# Tuning a helical minibinder against a Flavobacteriaceae HPt domain

The surface covered by the binder was a mostly helical face of an HPt domain-containing protein from Flavobacteriaceae. It had a patch of aromatic and aliphatic side chains in the middle and polar or charged residues around the rim.

Target sequence: MEQPNLNYVHKLADGNTEFLNQFISIIKSEFPEENETYINAVNAKDNKASAEIVHKLKHKFNILGLEKAYGLAVTYEEQLLKGTYDLHTEFKLILEKITTYLKTI

Starting binder, 64 residues: EEELFRPFADNEDFLEKIFERALASVPGGSVEELLASLSPRQRRFILWVRRRLRERRRRRRRRQ

Modelled complex:
Amino acid sequence: MEQPNLNYVHKLADGNTEFLNQFISIIKSEFPEENETYINAVNAKDNKASAEIVHKLKHKFNILGLEKAYGLAVTYEEQLLKGTYDLHTEFKLILEKITTYLKTI
Amino acid sequence: EEELFRPFADNEDFLEKIFERALASVPGGSVEELLASLSPRQRRFILWVRRRLRERRRRRRRRQ
């Protein structure tokens, strides 16, 4: 089971702690709002809004080193555009894992 | 090298925030001062970000 991590962010920051902290700060400020947007869009069964927010969230999965979650999100985005929500429970578990992880950094 | 930046390619709001915060972190607030303070990899990242944000501004002007 893959775990969220900062390996990519550290590589990009290249030893610059101030730069690293800016990346972390932005992720921590954006993710909770994106998570809420996802829940609201899915609850409303808004296919386009749901796919759009999953599109944004999958890029954070990449930044946090979640390669399998990224692949799932690519599939899920396509399904949402067609009105299929079958991956919701699995996607929500990924978001909860990220939420917990962000509290530790 | 651009492969390293790909996770940000479709998140221009994130890129704008990181660019603005980076500029605010240097005394003069200039791109020249920022670039002087960065490693070669970070310079390439910042220049790539600036190019992306210019393209975004061009797209926004066309929609008006």

In the starting model, binder Phe8, Phe14, Ile18 and Phe45 gathered around target Phe23, while the binder's first helix ran past target Tyr8 and Leu12. All structures and outcomes here came from computational prediction, with nothing measured at the bench. Each variant was built on, and compared with, the best design up to that point, called the reference.

## p.Lys17Ala/p.Ser25Asp

This pair gave a predicted loss and was dropped. In the binder's second helix, Lys17 had rested against target Ile26 and formed a salt bridge with Glu30, while binder Ser25 only grazed target Glu18. The variant could not be placed reliably, so its contacts were unknown. Alanine may have been too short to cover Ile26, or aspartate may have repelled Glu18.

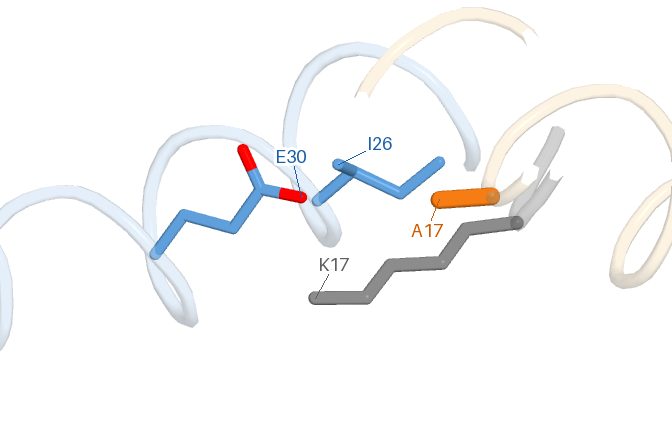
Binder p.Lys17Ala beside target Ile26 and Glu30, with the old side chain gray, the new one orange and target residues blue. Only one of the repeated predictions is pictured each time, with dashes for its possible hydrogen bonds; only those that persist from model to model count as bonds in the text.

## p.Pro7Val/p.Asp10Gly

Predicted affinity rose sharply, and this variant became the reference. Val7, in the binder's first helix, kept proline's contacts with target Tyr8 and Asn62. In the following loop, Asp10 had leaned against target His59, whereas Gly10 hydrogen-bonded to it through the backbone. Binder Phe8 also reached target Val9. Glycine's flexibility or the removal of a rigid proline may have let this segment settle, but neither was tested alone.

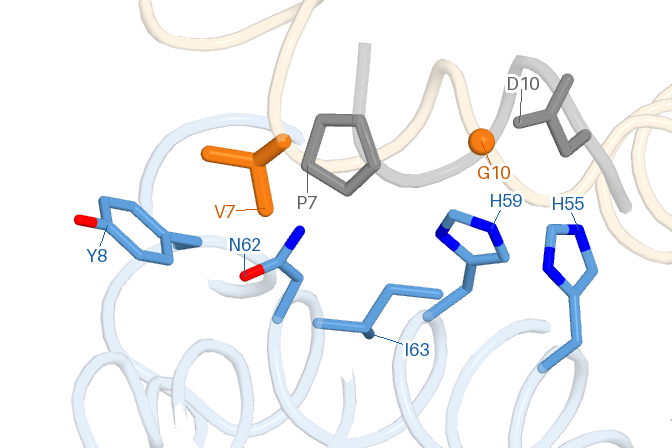
Binder p.Pro7Val/p.Asp10Gly with target Tyr8, His59, Asn62 and Ile63.

## p.Phe8Leu/p.Ser25Tyr

The result was a large predicted loss, so the reference stayed. Binder Phe8 had been nestled among target Tyr8, Val9, Leu12, Phe23 and Ile63, while binder Ser25 sat at the fringe near target Glu18 and Gln22. No dependable binding geometry emerged. Leucine plausibly underfilled the hydrophobic pocket, although the bulky tyrosine could also have contributed.

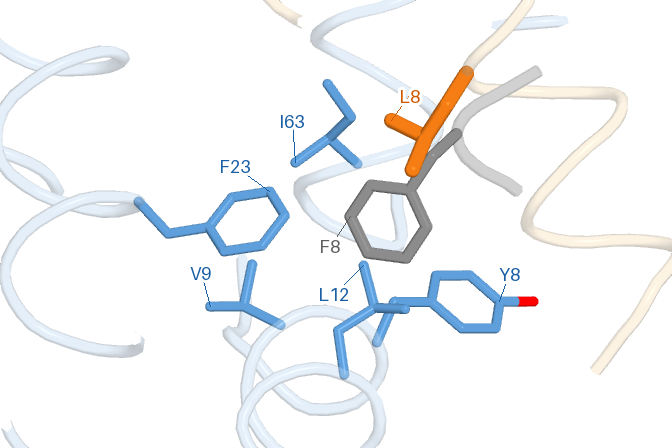
Binder p.Phe8Leu among target Tyr8, Val9, Leu12, Phe23 and Ile63.

## p.Ala22Met

This change was predicted to strengthen binding and was kept. Ala22, in the binder's second helix, had hardly reached target Gln22. Methionine lay against that residue and extended to target Phe19 and Phe23, suggesting that its long, flexible side chain filled spare room beside the rings. The gain came even though binder Ser39 lost its hydrogen bond to target Asp14 and binder Ile46 left Phe19.

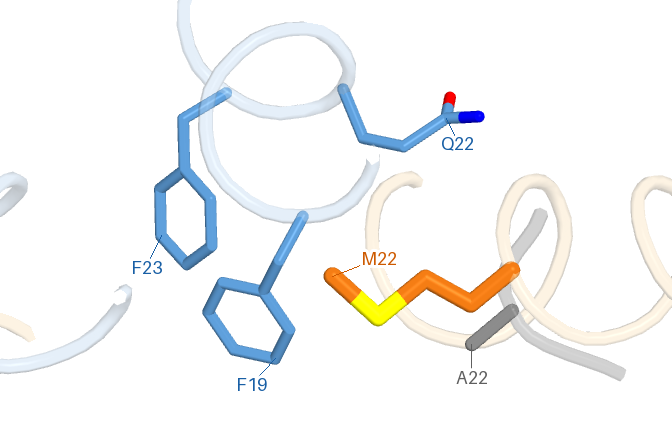
Binder p.Ala22Met with target Phe19, Gln22 and Phe23.

## p.Leu38Tyr

Predicted affinity fell, and leucine was retained. At this binder loop position, both side chains contacted target Phe19. With tyrosine present, however, binder Met22 lost touch with target Gln22 and Phe23. The larger ring may have crowded the space around Phe19 and displaced the methionine.

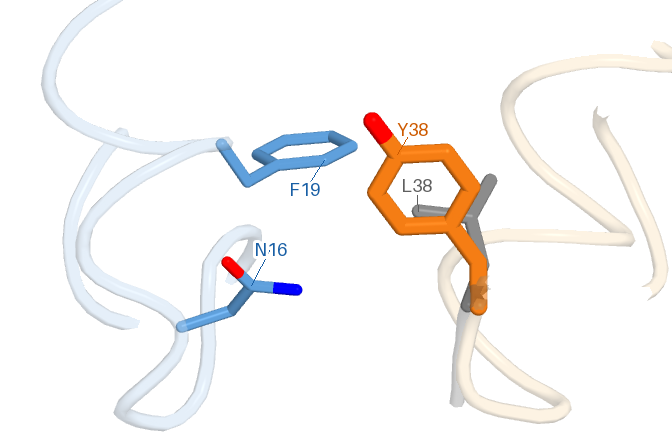
Binder p.Leu38Tyr near target Asn16 and Phe19.

## p.Lys17Met

Predicted binding was essentially unchanged, and the reference kept its lysine. Binder Met17 preserved the contact with target Ile26 but could not form the salt bridge to Glu30. That suggested the charge pair was dispensable, at least when a long nonpolar side chain still covered Ile26.

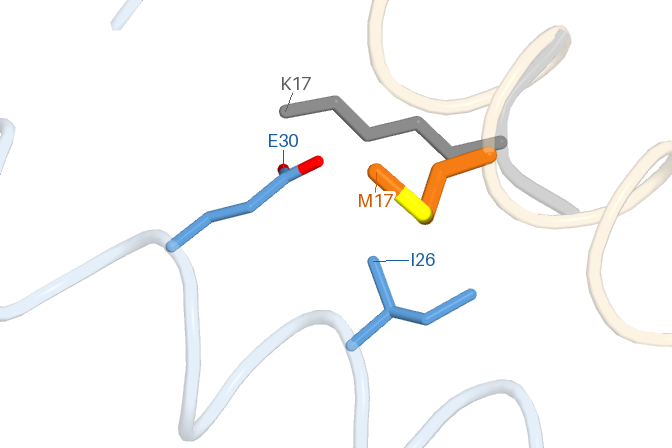
Binder p.Lys17Met beside target Ile26 and Glu30.

## p.Phe5Arg

This substitution was expected to hurt and was set aside. Phe5, in the binder's first helix, had touched target Leu12, whereas arginine found no lasting partner. Binder Glu3 picked up a hydrogen bond to target Tyr8, but binder Met22 and Phe45 lost target Phe23 and Phe19, respectively. A charge next to the hydrophobic patch may have shifted the wider fit.

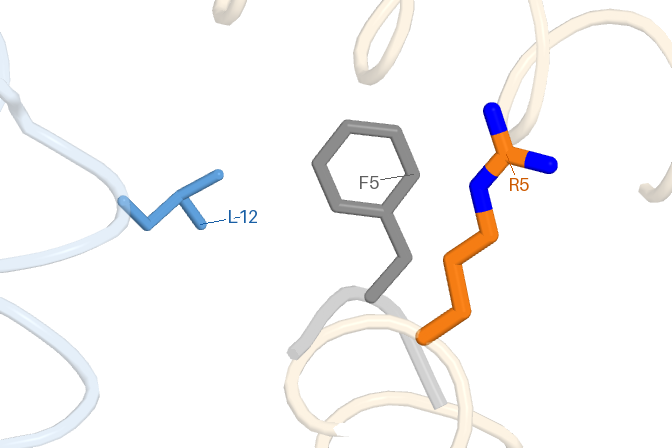
Binder p.Phe5Arg with target Leu12.

## p.Leu4Phe/p.Phe8Ile

Together these first-helix changes produced a predicted loss, and neither was kept. Binder Phe4 met the same target residues as leucine had: Tyr8, Lys11 and Leu12. Binder Ile8 held on to target Tyr8 and Leu12 but fell short of Val9, Phe23 and Ile63. The shorter, branched side chain was the likelier cause, though it was not isolated.

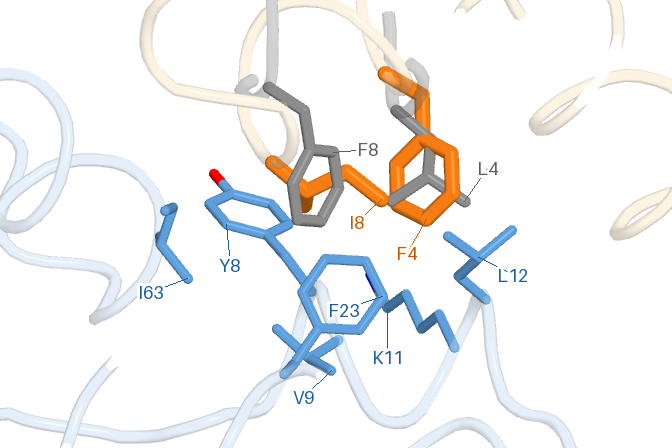
Binder p.Leu4Phe/p.Phe8Ile with target Tyr8, Val9, Lys11, Leu12, Phe23 and Ile63.

## p.Asn11Phe/p.Gln42Arg

Predicted affinity dropped steeply, and the variant was discarded. Binder loop residue Asn11 had only skimmed target His59 and Lys60, while phenylalanine pressed against both and against Ile63. In the binder's fourth helix, Gln42 had hydrogen-bonded to target Asn16 and the backbone of Leu12 and Ala13. Arginine kept only the Ala13 bond, and binder Met22 and Leu38 also lost contacts. Glutamine's compact amide probably suited that site better, but either change could have been responsible.

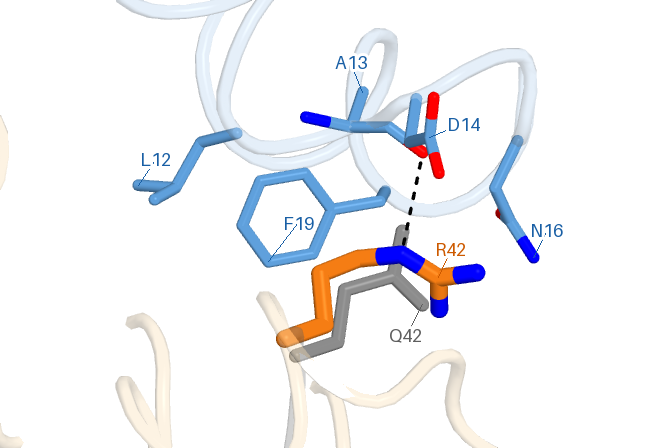
Binder p.Gln42Arg with target Leu12, Ala13, Asp14, Asn16 and Phe19.

## p.Phe8Tyr

Adding this hydroxyl was predicted to weaken binding, so phenylalanine stayed. The binder's new tyrosine still contacted target Leu12, Phe23 and Ile63, and its contacts with target Tyr8 and Val9 became hydrogen bonds to their backbone. Binder Met22 slipped off Phe23. The new bonds apparently did not repay the cost of fitting a polar group into a nonpolar pocket.

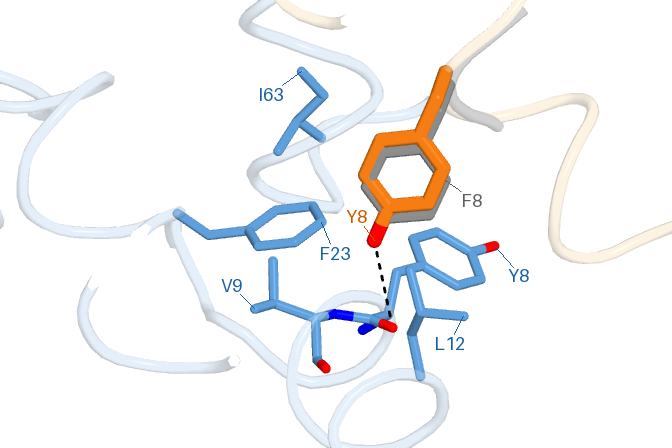
Binder p.Phe8Tyr among target Tyr8, Val9, Leu12, Phe23 and Ile63.

## p.Leu38Ala/p.Phe45Trp

The combination came out as a predicted loss and went no further. Binder Ala38 no longer reached target Phe19. Trp45, in the binder's fourth helix, retained phenylalanine's contacts with target Leu12, Phe19 and Phe23, but binder Met22 lost target Gln22 and Phe23. Polar links from binder Ser39 and Arg41 to target Asp14 did not compensate. A gap at position 38, crowding at 45, or both could have explained it.

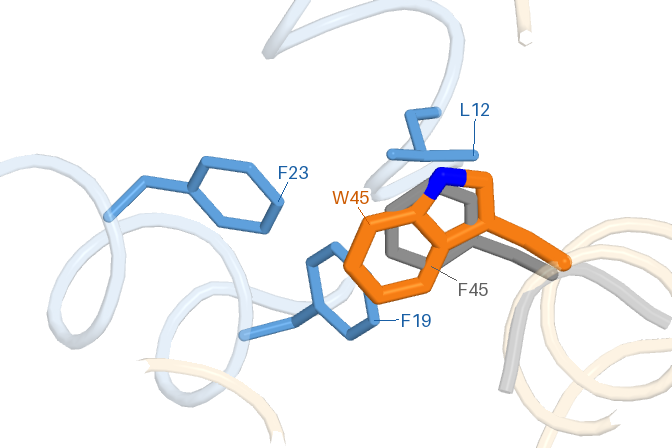
Binder p.Phe45Trp against target Leu12, Phe19 and Phe23.

## p.Phe45Tyr

A large predicted loss followed, leaving the reference in place. Binder Phe45 had spanned target Leu12, Phe19 and Phe23, but tyrosine touched only Leu12. Binder Phe8 also came away from Phe23. The hydroxyl was probably hard to accommodate among the target's rings, and new hydrogen bonds at the rim did not offset the loosened center.

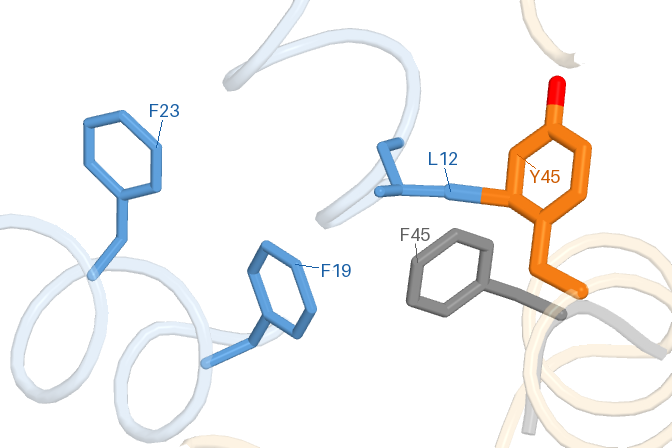
Binder p.Phe45Tyr with target Leu12, Phe19 and Phe23.

## p.Asn11His/p.Met22Leu

This pair was expected to hurt binding and was not adopted. Binder His11 engaged more than asparagine had, contacting target His59, Lys60 and Ile63 and hydrogen-bonding to Lys60. Binder Leu22 kept target Phe19 but lacked methionine's contacts with Gln22 and Phe23. Lost reach at position 22 was a reasonable explanation, although a penalty from histidine could not be excluded.

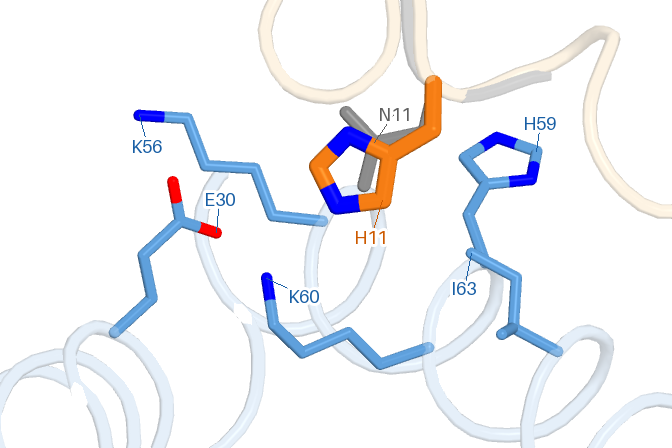
Binder p.Asn11His near target Lys56, His59, Lys60 and Ile63.

## p.Arg21Glu

Reversing this charge made no clear difference to predicted affinity, and the reference stood. Arg21, in the binder's second helix, had hydrogen-bonded to target Ser25 and lain against Ile26. Glutamate kept only the Ile26 contact, implying that neither the positive charge nor the serine bond mattered much.

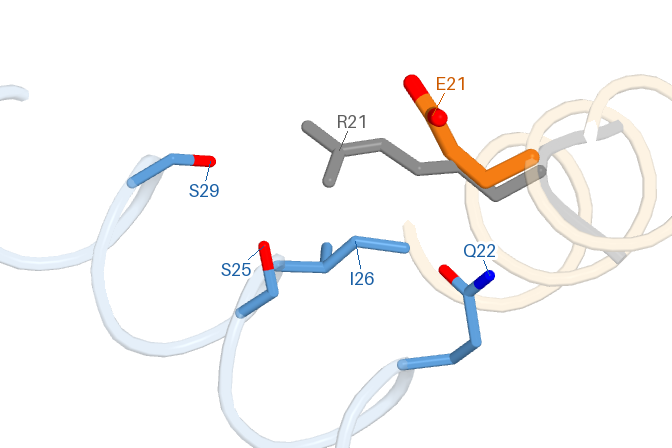
Binder p.Arg21Glu with target Gln22, Ser25, Ile26 and Ser29.

## p.Arg21Gln

Glutamine brought a predicted gain and entered the reference. Binder Gln21 gave up arginine's bond to target Ser25 but stayed against Ile26, and it settled onto target Gln22, hydrogen-bonding to both its side chain and its backbone. An amide can donate as well as accept hydrogen bonds, which may explain why it helped where the similarly sized glutamate had not.

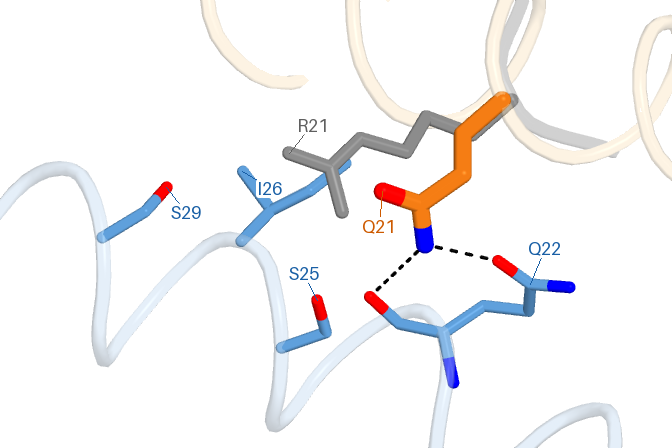
Binder p.Arg21Gln with target Gln22, Ser25, Ile26 and Ser29.

## p.Glu2Asp/p.Ser39Asn

Predicted affinity rose, and both loop changes were retained. Binder position 2 had no persistent target contact with either residue. Ser39 had none in the reference either, but binder Asn39 hydrogen-bonded to target Asp14. Meanwhile, binder Phe5 lost target Leu12, and binder Arg41 lost target Lys11 and Leu12. Asparagine's longer reach was the more visible explanation, though the pairing left the credit uncertain.

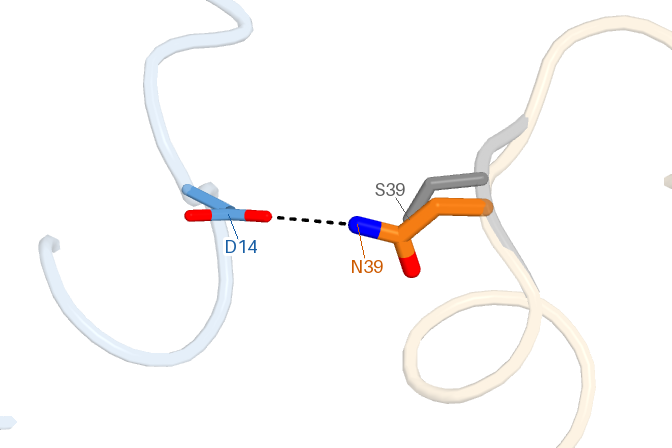
Binder p.Ser39Asn beside target Asp14.

## p.Val31Leu/p.Arg56Tyr

These changes left predicted binding about level and were not kept. Binder positions 31 and 56, in the third and fourth helices, made no sustained contact with the target before or after. That fitted with both lying outside the interface.

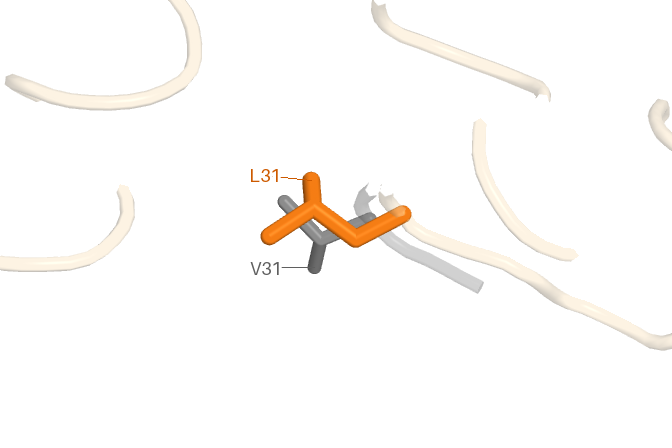
Binder p.Val31Leu, with no target residue close enough to be drawn.

## p.Asn11Ala

There was no appreciable predicted gain or loss, so asparagine remained. In the current reference, binder Asn11 rested against target His59, whereas alanine only brushed His59 and Ile63. The amide seemed to contribute little at this edge.

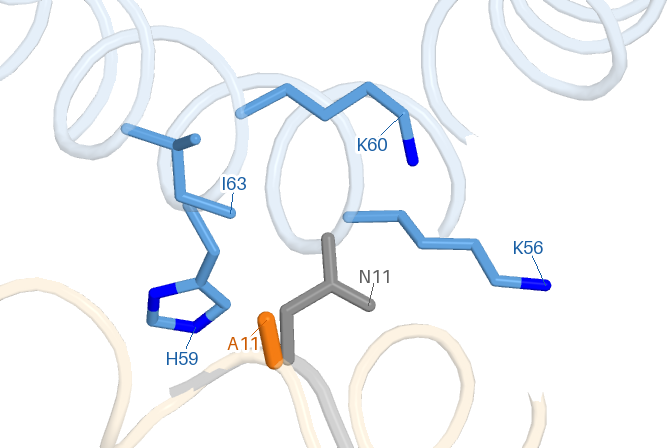
Binder p.Asn11Ala near target Lys56, His59, Lys60 and Ile63.

## p.Ser25Arg

Predicted affinity held roughly steady, and the reference was unchanged. At binder position 25, serine and arginine both made only glancing contact with target Gln22. The longer side chain formed no salt bridge with nearby target Glu18 and presumably stayed mostly in solvent.

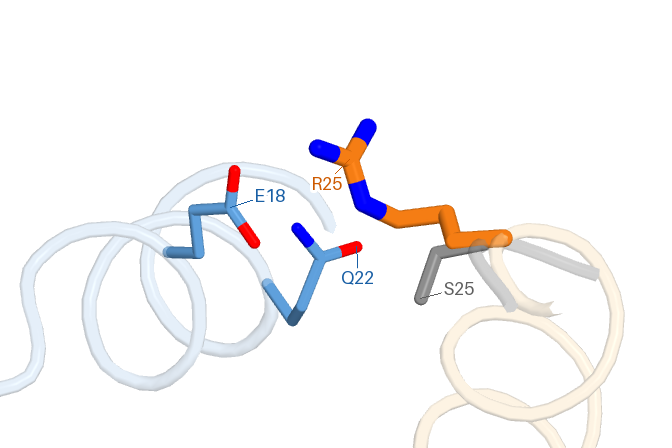
Binder p.Ser25Arg near target Glu18 and Gln22.

## The final design and what this target wants

The best design overall carried p.Glu2Asp/p.Pro7Val/p.Asp10Gly/p.Arg21Gln/p.Ala22Met/p.Ser39Asn. It showed a large predicted gain over the start, and its interface was modelled with confidence.

Final binder: EDELFRVFAGNEDFLEKIFEQMLASVPGGSVEELLASLNPRQRRFILWVRRRLRERRRRRRRRQ

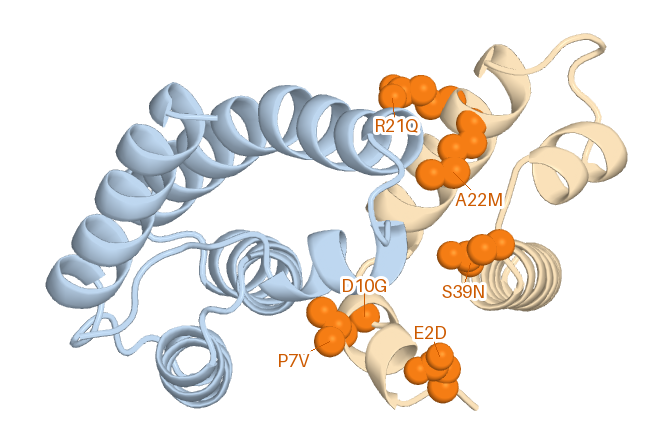
The final complex, with the target pale blue, the binder pale orange and side chains that differ from the start shown as orange spheres.

The predictions favored close nonpolar coverage of target Leu12, Phe19, Phe23, Ile26 and Ile63. That meant phenylalanine at binder positions 8 and 45, long and flexible methionine at 22, and leucine at 38. Binder Phe14 and Ile18 also lay on this patch but were never varied. Along the first helix and its loop, the preferred arrangement was Phe5 with the Val7 and Gly10 pair.

At the rim, the models favored neutral amides within reach of a partner: binder Gln21 at target Gln22, Asn39 at target Asp14, and Gln42 at the backbone of target Leu12 and Ala13. The evidence was cleanest for Gln21, since the other two were only changed in pairs. Binder position 17 accepted either lysine or methionine over target Ile26, while Ala11 and Arg25 were tolerated without benefit.

The predictions argued against tyrosine at binder positions 8, 38 and, above all, 45, and against arginine at 5. Smaller aliphatic residues at 8 also fared poorly, though only in paired changes. Extra rim contacts were a poor trade in these models whenever the binder's hold on target Phe19 and Phe23 loosened.